The target was the TRUD domain of tRNA pseudouridine synthase D from Xanthomonas oryzae pv. oryzae.

Target sequence: GIPNWFGEQRFGRDGGNVAAALVMFGYVQAADGTLAPAPTSRRRLRNDQRSMLLSAARSALFNRVLTARVEQDSWDSALEGEAWMLDGSRSVFGPEPWSDALAERLACFDIHPSGPLWGAGALRSTDQAAAVEQGALSDPQSEALRQGLEAAGLKQERRALRL

Starting minibinder sequence: DKELYALVFDVFMDVYIDGLTDKQFRKKFNKTVKKPGSKAEIEIKDGNIKVTVTNNKSGKQFVLSMYNKGNNVSFEYKEL

Folding the sequences together gives this model.
């Protein structure tokens, strides 16, 4: 299996669609990493442009969680509190206690660990899985993106970490 | 020159939202600042953009810089 990152095309030239999404949510990131209010824009975004920026923001946050799981060597294994995704589906179940049955399903690619596609609502994951997700998204830019996605009316969803 | 800054900043965002090339950015940026009676000096290097904008009526100047560091885009604004 391989990690299920969103590819660079999702984020536009130089990853700039994430910066544009941040501006759409009211912020700019300064060179020192701090956030400042964005200047009032006269631009009216088309619906397809707005959707593109929302998608870039959601995808960036997912990739940050996946990167954290890859760095920990846990992207293809079970953490306590895992929200499981059925192979080839958007159906999610759990968390549930680790068992030989879950281990077999994971090993044969019947199920996969998941990560958040950010939106309003509680994370499905709990315990260690939720802690990794929350830790990976704790920086100021990730927080602003999460709040913007929630305000835009998106709901918490999941994406498989493994293909 | 809050209005001029906002106008200029929107052209920076067009680089990403509309996918402007460096040539298209220069053309659009110069056209945009010319309308309110301003002029610009534009420096583009290694994915970074620095503009110095002079408002001809007020004489005020500012620098707006965009930096790309490993797909992390940030901005700096400085009045002169």
């Amino acid at each position: 299996g391989i990690p299920n990152w969103f590819g660079e095309q999702r984020f536009g030239r130089d990853g700039g669609n994430v910066a544009a999404a941040l501006v759409m949510f009211g912020y700019v990131q300064a060179a020192d990493g701090t956030l400042a209010p964005a200047p009032t824009s006269r631009r009216r975004l088309r619906n397809d442009q707005r959707s593109m920026l929302l998608s870039a923001a959601r995808s960036a946050l997912f990739n940050r969680v996946l990167t954290a799981r890859v760095e920990q060597d846990s992207w293809d294994s079970a953490l306590e509190g895992e929200a499981w995704m059925l192979d080839g589906s958007r159906s999610v179940f759990g968390p549930e206690p680790w068992s030989d049955a879950l281990a077999e399903r994971l090993a044969c690619f019947d199920i996969h660990p998941s990560g958040p596609l950010w939106g309003a609502g509680a994370l499905r994951s709990t315990d260690q899985a939720a802690a990794v997700e929350q830790g990976a998204l704790s920086d100021p830019q990730s927080e602003a993106l999460r709040q913007g996605l929630e305000a835009a009316g998106l709901k918490q969803e999941r994406r498989a970490l493994r293909l | 020159d809050k209005e001029l800054y906002a106008l200029v900043f929107d052209v920076f965002m067009d680089v990403y939202i509309d996918g402007l090339t460096d040539k298209q950015f220069r053309k659009k940026f110069n056209k945009t600042v010319k309308k309110p009676g301003s002029k610009a000096e534009i420096e583009i290097k290694d994915g970074n953009i620095k503009v110095t904008v002079t408002n001809n009526k007020s004489g005020k100047q500012f620098v707006l810089s965009m930096y790309n560091k490993g797909n992390n885009v940030s901005f700096e604004y400085k009045e002169l």

All structures and effects on binding were computed, and none was tested by experiment.

## Variant 1: Phe29

The first variant carried isoleucine in place of Phe29, a residue in binder helix 2 with no persistent target contact. It was predicted to outperform the starting design and became the running best. Ile29 also stayed off the target, but binder Asn72 gained a hydrogen bond to target Gln29. The benefit was probably indirect, perhaps through altered packing within the binder.

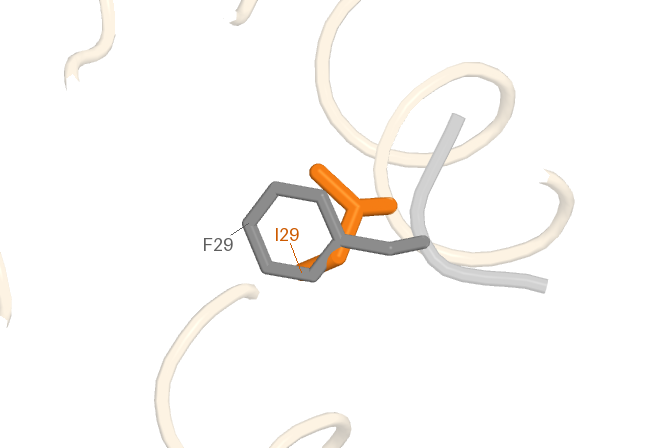
Isoleucine (orange) in place of binder Phe29 (gray), with no target residue (blue in other close-ups) near enough to be drawn. Here and below, any dashes link polar atoms that lie close in one sampled model; the text counts only contacts that most of the models share.

## Variant 2: Phe9

The binder received aspartate in place of Phe9, which lay in helix 1 against target Val23, Val28 and Pro39. Its predicted grip was greatly loosened, and Phe9 was retained. The variant could not be placed reliably on the target. A short, charged side chain probably could neither fill this nonpolar patch nor tolerate burial there.

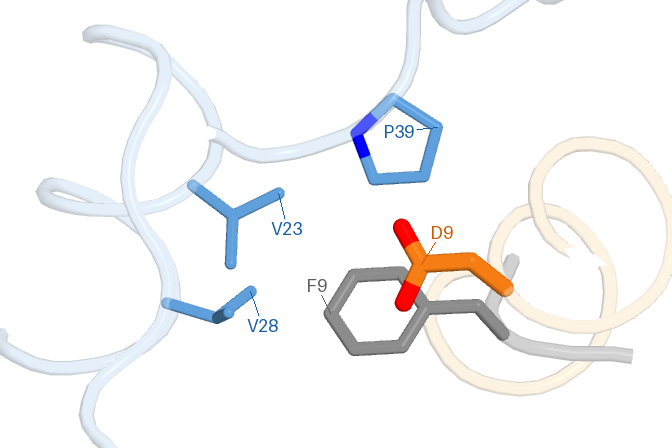
Aspartate in place of binder Phe9, with target Val23, Val28 and Pro39.

## Variant 3: Leu20 and Gly70

Two loop replacements were combined: glutamine in place of Leu20, whose backbone hydrogen-bonded to target Arg13, and histidine in place of Gly70, which had no lasting target contact. The computed effect was unfavorable for binding, and neither was kept. Gln20 preserved the backbone bond and His70 found no steady partner, so the contacts did not explain the decline.

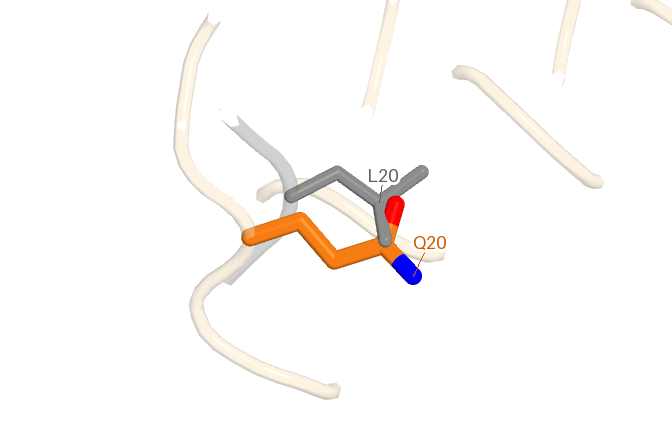
Glutamine in place of binder Leu20, with no target residue close enough to show.

## Variant 4: Asn68 and Ser74

This variant had phenylalanine in place of Asn68 in strand 3 and alanine in place of Ser74 in strand 4. Asn68 had hydrogen-bonded to target Asp14, and Ser74 had rested against target Gln29 and Ala30. With this pair, predicted binding got worse, and both were dropped.

Phe68 met target Asp14 without a hydrogen bond, Ala74 contacted target Ala30 and Ala31, and binder Asn72 lost its bond to target Gln29. The lost polar contacts or the bulky ring beside a carboxylate may have been responsible.

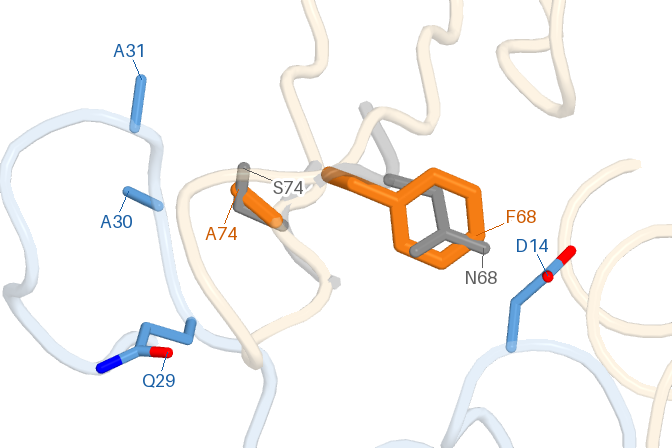
Phenylalanine in place of binder Asn68 and alanine in place of Ser74, with target Asp14, Gln29, Ala30 and Ala31.

## Variant 5: Tyr16

Isoleucine was put in place of Tyr16, which lay in helix 1 over target Gly16. Against the running best, this was predicted to make a better binder, and it was carried forward. Ile16 still covered Gly16, and binder Asp10 gained packing against target Arg43, although the backbone bond from binder Leu20 to target Arg13 disappeared. Glycine leaves a helix backbone exposed, and a compact nonpolar side chain may have fitted that surface more closely.

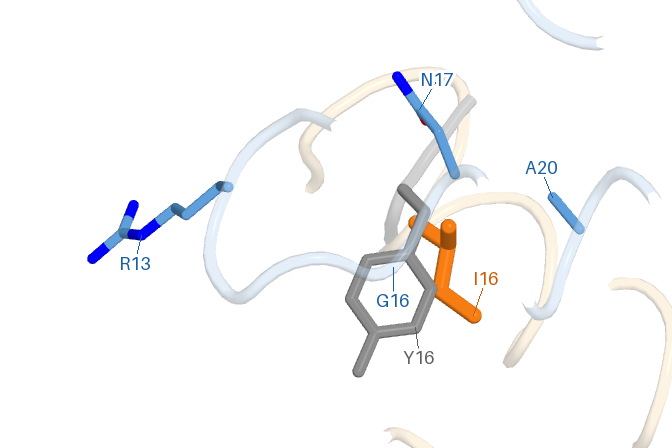
Isoleucine in place of binder Tyr16, with target Arg13, Gly16, Asn17 and Ala20.

## Variant 6: Met13 and Asp14

Alanine in place of Met13 and tyrosine in place of Asp14 were assessed together in binder helix 1. The methionine had contacted target Ala20 and Val23, and the aspartate had formed a salt bridge with target Arg43. The variant was predicted to underperform the running best by a wide margin and was discarded. No dependable bound arrangement emerged. Losing nonpolar bulk and a charge pair together was a plausible cause, but their shares could not be separated.

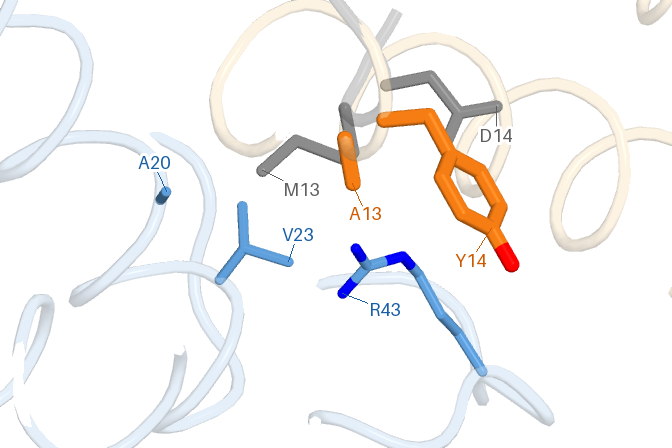
Alanine in place of binder Met13 and tyrosine in place of binder Asp14, with target Ala20, Val23 and Arg43.

## Variant 7: Tyr67

The binder was given histidine in place of Tyr67, a strand 3 residue that only grazed target Ala31. Its modeled grip remained about as it was, and the running best stood. His67 made no regular target contact, suggesting that the original one had contributed little.

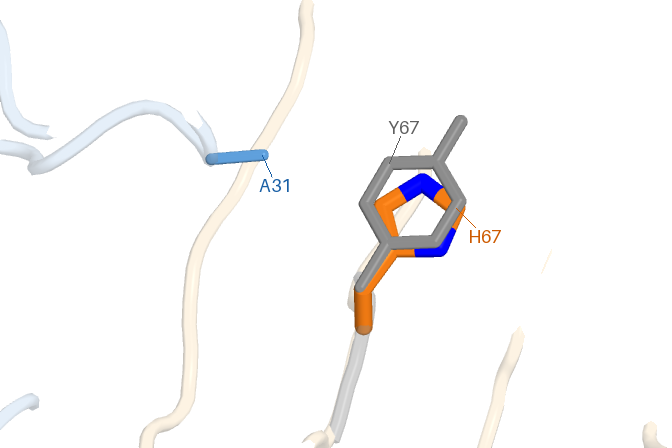
Histidine in place of binder Tyr67, with target Ala31.

## Variant 8: Met13 and Asn68

Glutamine in place of Met13 accompanied valine in place of Asn68. Met13 had touched target Ala20 and Val23, while Asn68 had packed against and hydrogen-bonded to target Asp14. The computed effect was roughly neutral for binding, and the pair was not adopted. Gln13 kept contact with Val23 alone, and Val68 lay against Asp14 without the bond. Neither original side chain appeared indispensable, though opposing effects could have canceled.

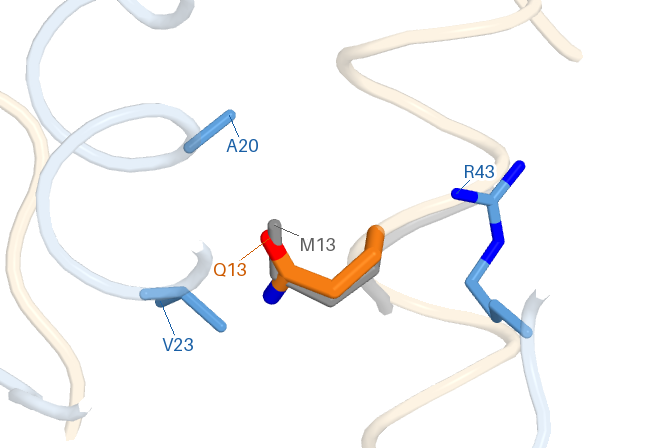
Glutamine in place of binder Met13, with target Ala20, Val23 and Arg43.

## Variant 9: Tyr5

Arginine was introduced in place of Tyr5, which leaned on target Pro39 from helix 1. For this replacement, predicted binding stayed about where it was, and Tyr5 remained. Arg5 only brushed Pro39, so close aromatic packing from this position seemed dispensable.

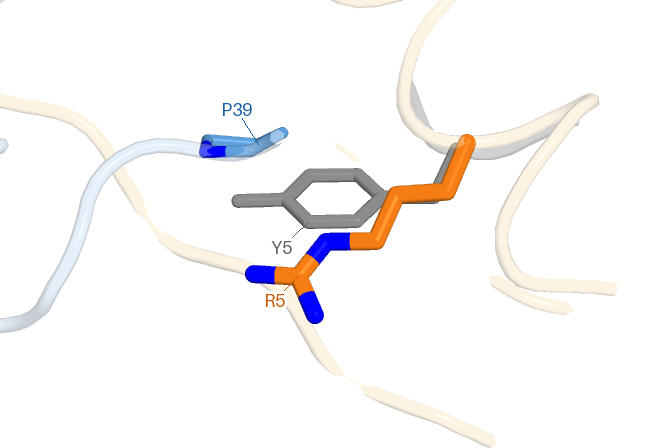
Arginine in place of binder Tyr5, with target Pro39.

## Variant 10: Ile17

This variant carried phenylalanine in place of Ile17, a helix 1 residue nestled among target Ala20, Arg43, Leu45 and Gln49. It was predicted to be a poorer binder than the running best and was set aside.

Phe17 exchanged the Gln49 contact for target Leu53. Binder Asp10 lost its packing against target Arg43, and binder Asp18 lost both its salt bridge to Arg43 and its hydrogen bond to Gln49. The larger ring probably disturbed this polar network.

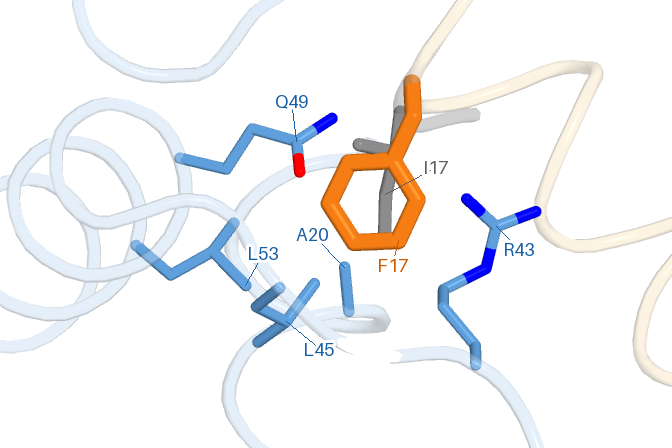
Phenylalanine in place of binder Ile17, with target Ala20, Arg43, Leu45, Gln49 and Leu53.

## Variant 11: Leu7

Glutamine was assessed in place of Leu7, a helix 1 residue in marginal contact with target Arg42. The variant was expected to perform much like the running best and was not taken forward. Gln7 touched Arg42 just as lightly, consistent with a tolerant position at the interface edge.

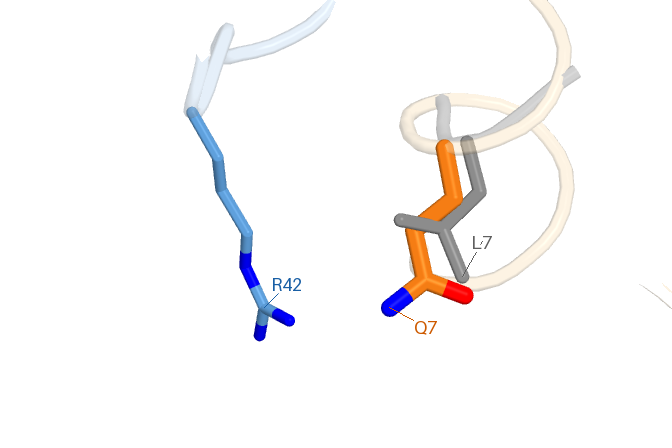
Glutamine in place of binder Leu7, with target Arg42.

## Variant 12: Ile16

The binder was altered by glutamine in place of Ile16, which had covered target Gly16. Its predicted hold on the target was loosened, and isoleucine stayed. Gln16 made only glancing contact with target Gly16, Asn17 and Ala20. A flexible polar side chain probably packed less well on this shallow surface than the compact, nonpolar isoleucine.

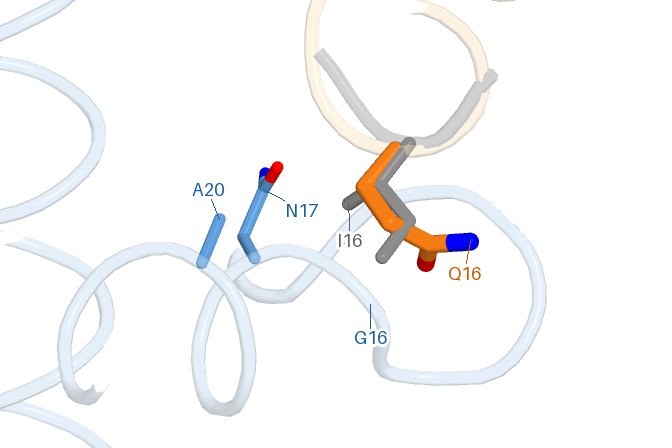
Glutamine in place of binder Ile16, with target Gly16, Asn17 and Ala20.

## Variant 13: Met13 and Ile17

Glutamate in place of Met13 was paired with proline in place of Ile17. Between them, the original residues had contacted target Ala20, Val23, Arg43, Leu45 and Gln49. The computed effect was strongly unfavorable for binding, and both were rejected. No trustworthy model of the complex resulted. Proline may have distorted helix 1, and glutamate would have brought charge to a nonpolar surface; either or both could have mattered.

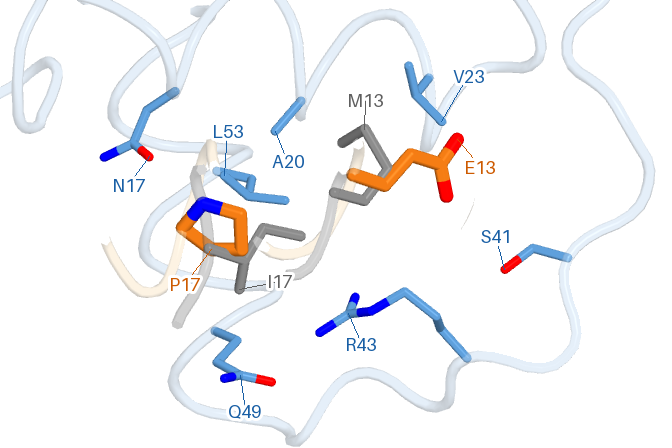
Glutamate in place of binder Met13 and proline in place of Ile17, overlaid on the earlier design's pose, with target Asn17, Ala20, Val23, Ser41, Arg43, Gln49 and Leu53.

## Variant 14: Tyr67 and Asn68

Strand 3 received isoleucine in place of Tyr67, which had skimmed target Ala31, and valine in place of Asn68, which had touched and hydrogen-bonded to target Asp14. Here, predicted binding got better, and the variant became the running best.

Ile67 still scarcely reached Ala31, and Val68 rested against Asp14. Binder Val73 gained contact with that aspartate as binder Asn71 lost it. Both new residues are β-branched and may have steadied the strand. Neither was tested alone, so the gain belonged to the pair.

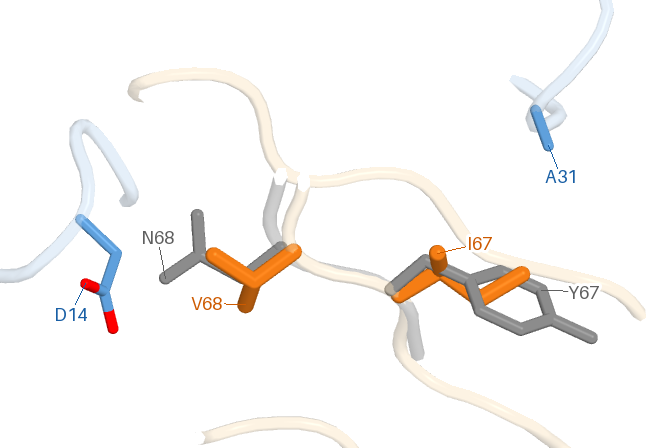
Isoleucine in place of binder Tyr67 and valine in place of Asn68, with target Asp14 and Ala31.

## Variant 15: Val68

Arginine was put in place of Val68, which had rested against target Asp14. Relative to the running best, this was predicted to leave binding essentially unchanged, and valine was retained.

Arg68 lay against target Arg13 and Asp14, hydrogen-bonding to the backbone of the former and forming a salt bridge with the latter. Binder Met13 gained contact with target Ala20, and binder Asn72 formed a backbone hydrogen bond with target Asp14. Repulsion from Arg13 and the cost of stripping water from charges may have offset these additions.

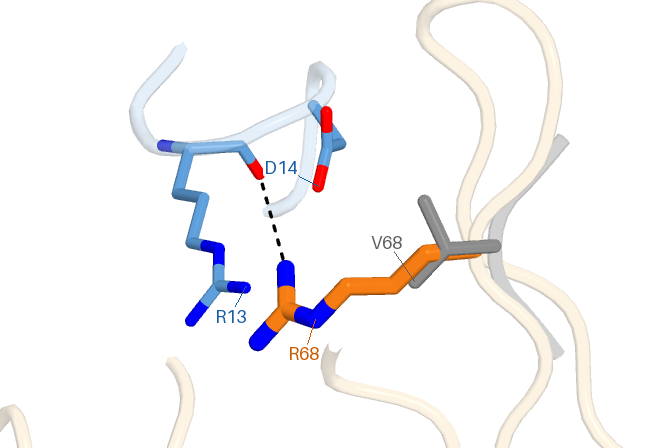
Arginine in place of binder Val68, with target Arg13 and Asp14.

## The best design and the target's preferences

Variant 14 was the overall best, with isoleucine in place of Tyr16, Phe29 and Tyr67, and valine in place of Asn68. It was predicted to bind far better than the start, and its interface was modeled with confidence.

Final sequence: DKELYALVFDVFMDVIIDGLTDKQFRKKINKTVKKPGSKAEIEIKDGNIKVTVTNNKSGKQFVLSMIVKGNNVSFEYKEL

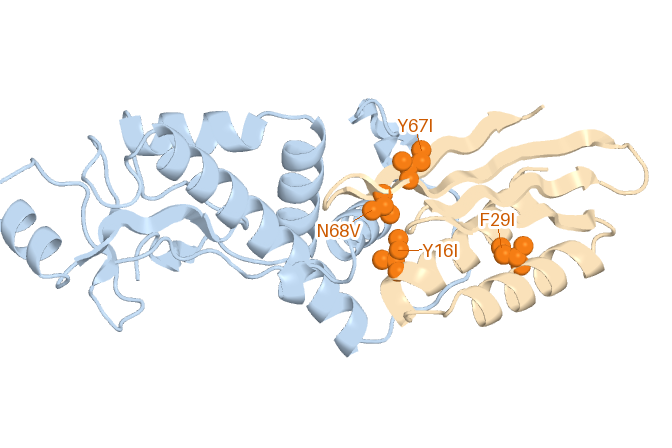
The whole final complex, with the target in pale blue, the binder in pale orange and side chains that differ from the start as orange spheres.

The predictions favored a nonpolar face on binder helix 1: aromatic Phe9 against target Val23, Val28 and Pro39, compact Ile16 over target Gly16, and Ile17 beside target Ala20 and Leu45. Acidic residues bordered this face, although none was replaced alone. Binder Asp14 and Asp18 paired with target Arg43, binder Glu3 paired with target Arg42, and binder Asp10 hydrogen-bonded to target Ser41 and the Arg42 backbone.

In the strands, the models favored β-branched residues at binder positions 67 and 68 together, while binder Phe75 lay against target Val28 and bonded backbone to backbone with target Gln29. Away from the interface, isoleucine was preferred to phenylalanine at binder position 29. Binder positions 5 and 7 tolerated polar replacements, and added polar contacts at 68 brought no net predicted gain.

The predictions argued against aspartate at binder position 9, tyrosine or glutamine at 16, and a bulky ring at 17. On the weaker evidence of paired replacements, they also disfavored removing the acid at binder position 14, alanine or glutamate at 13, proline at 17 and phenylalanine at 68.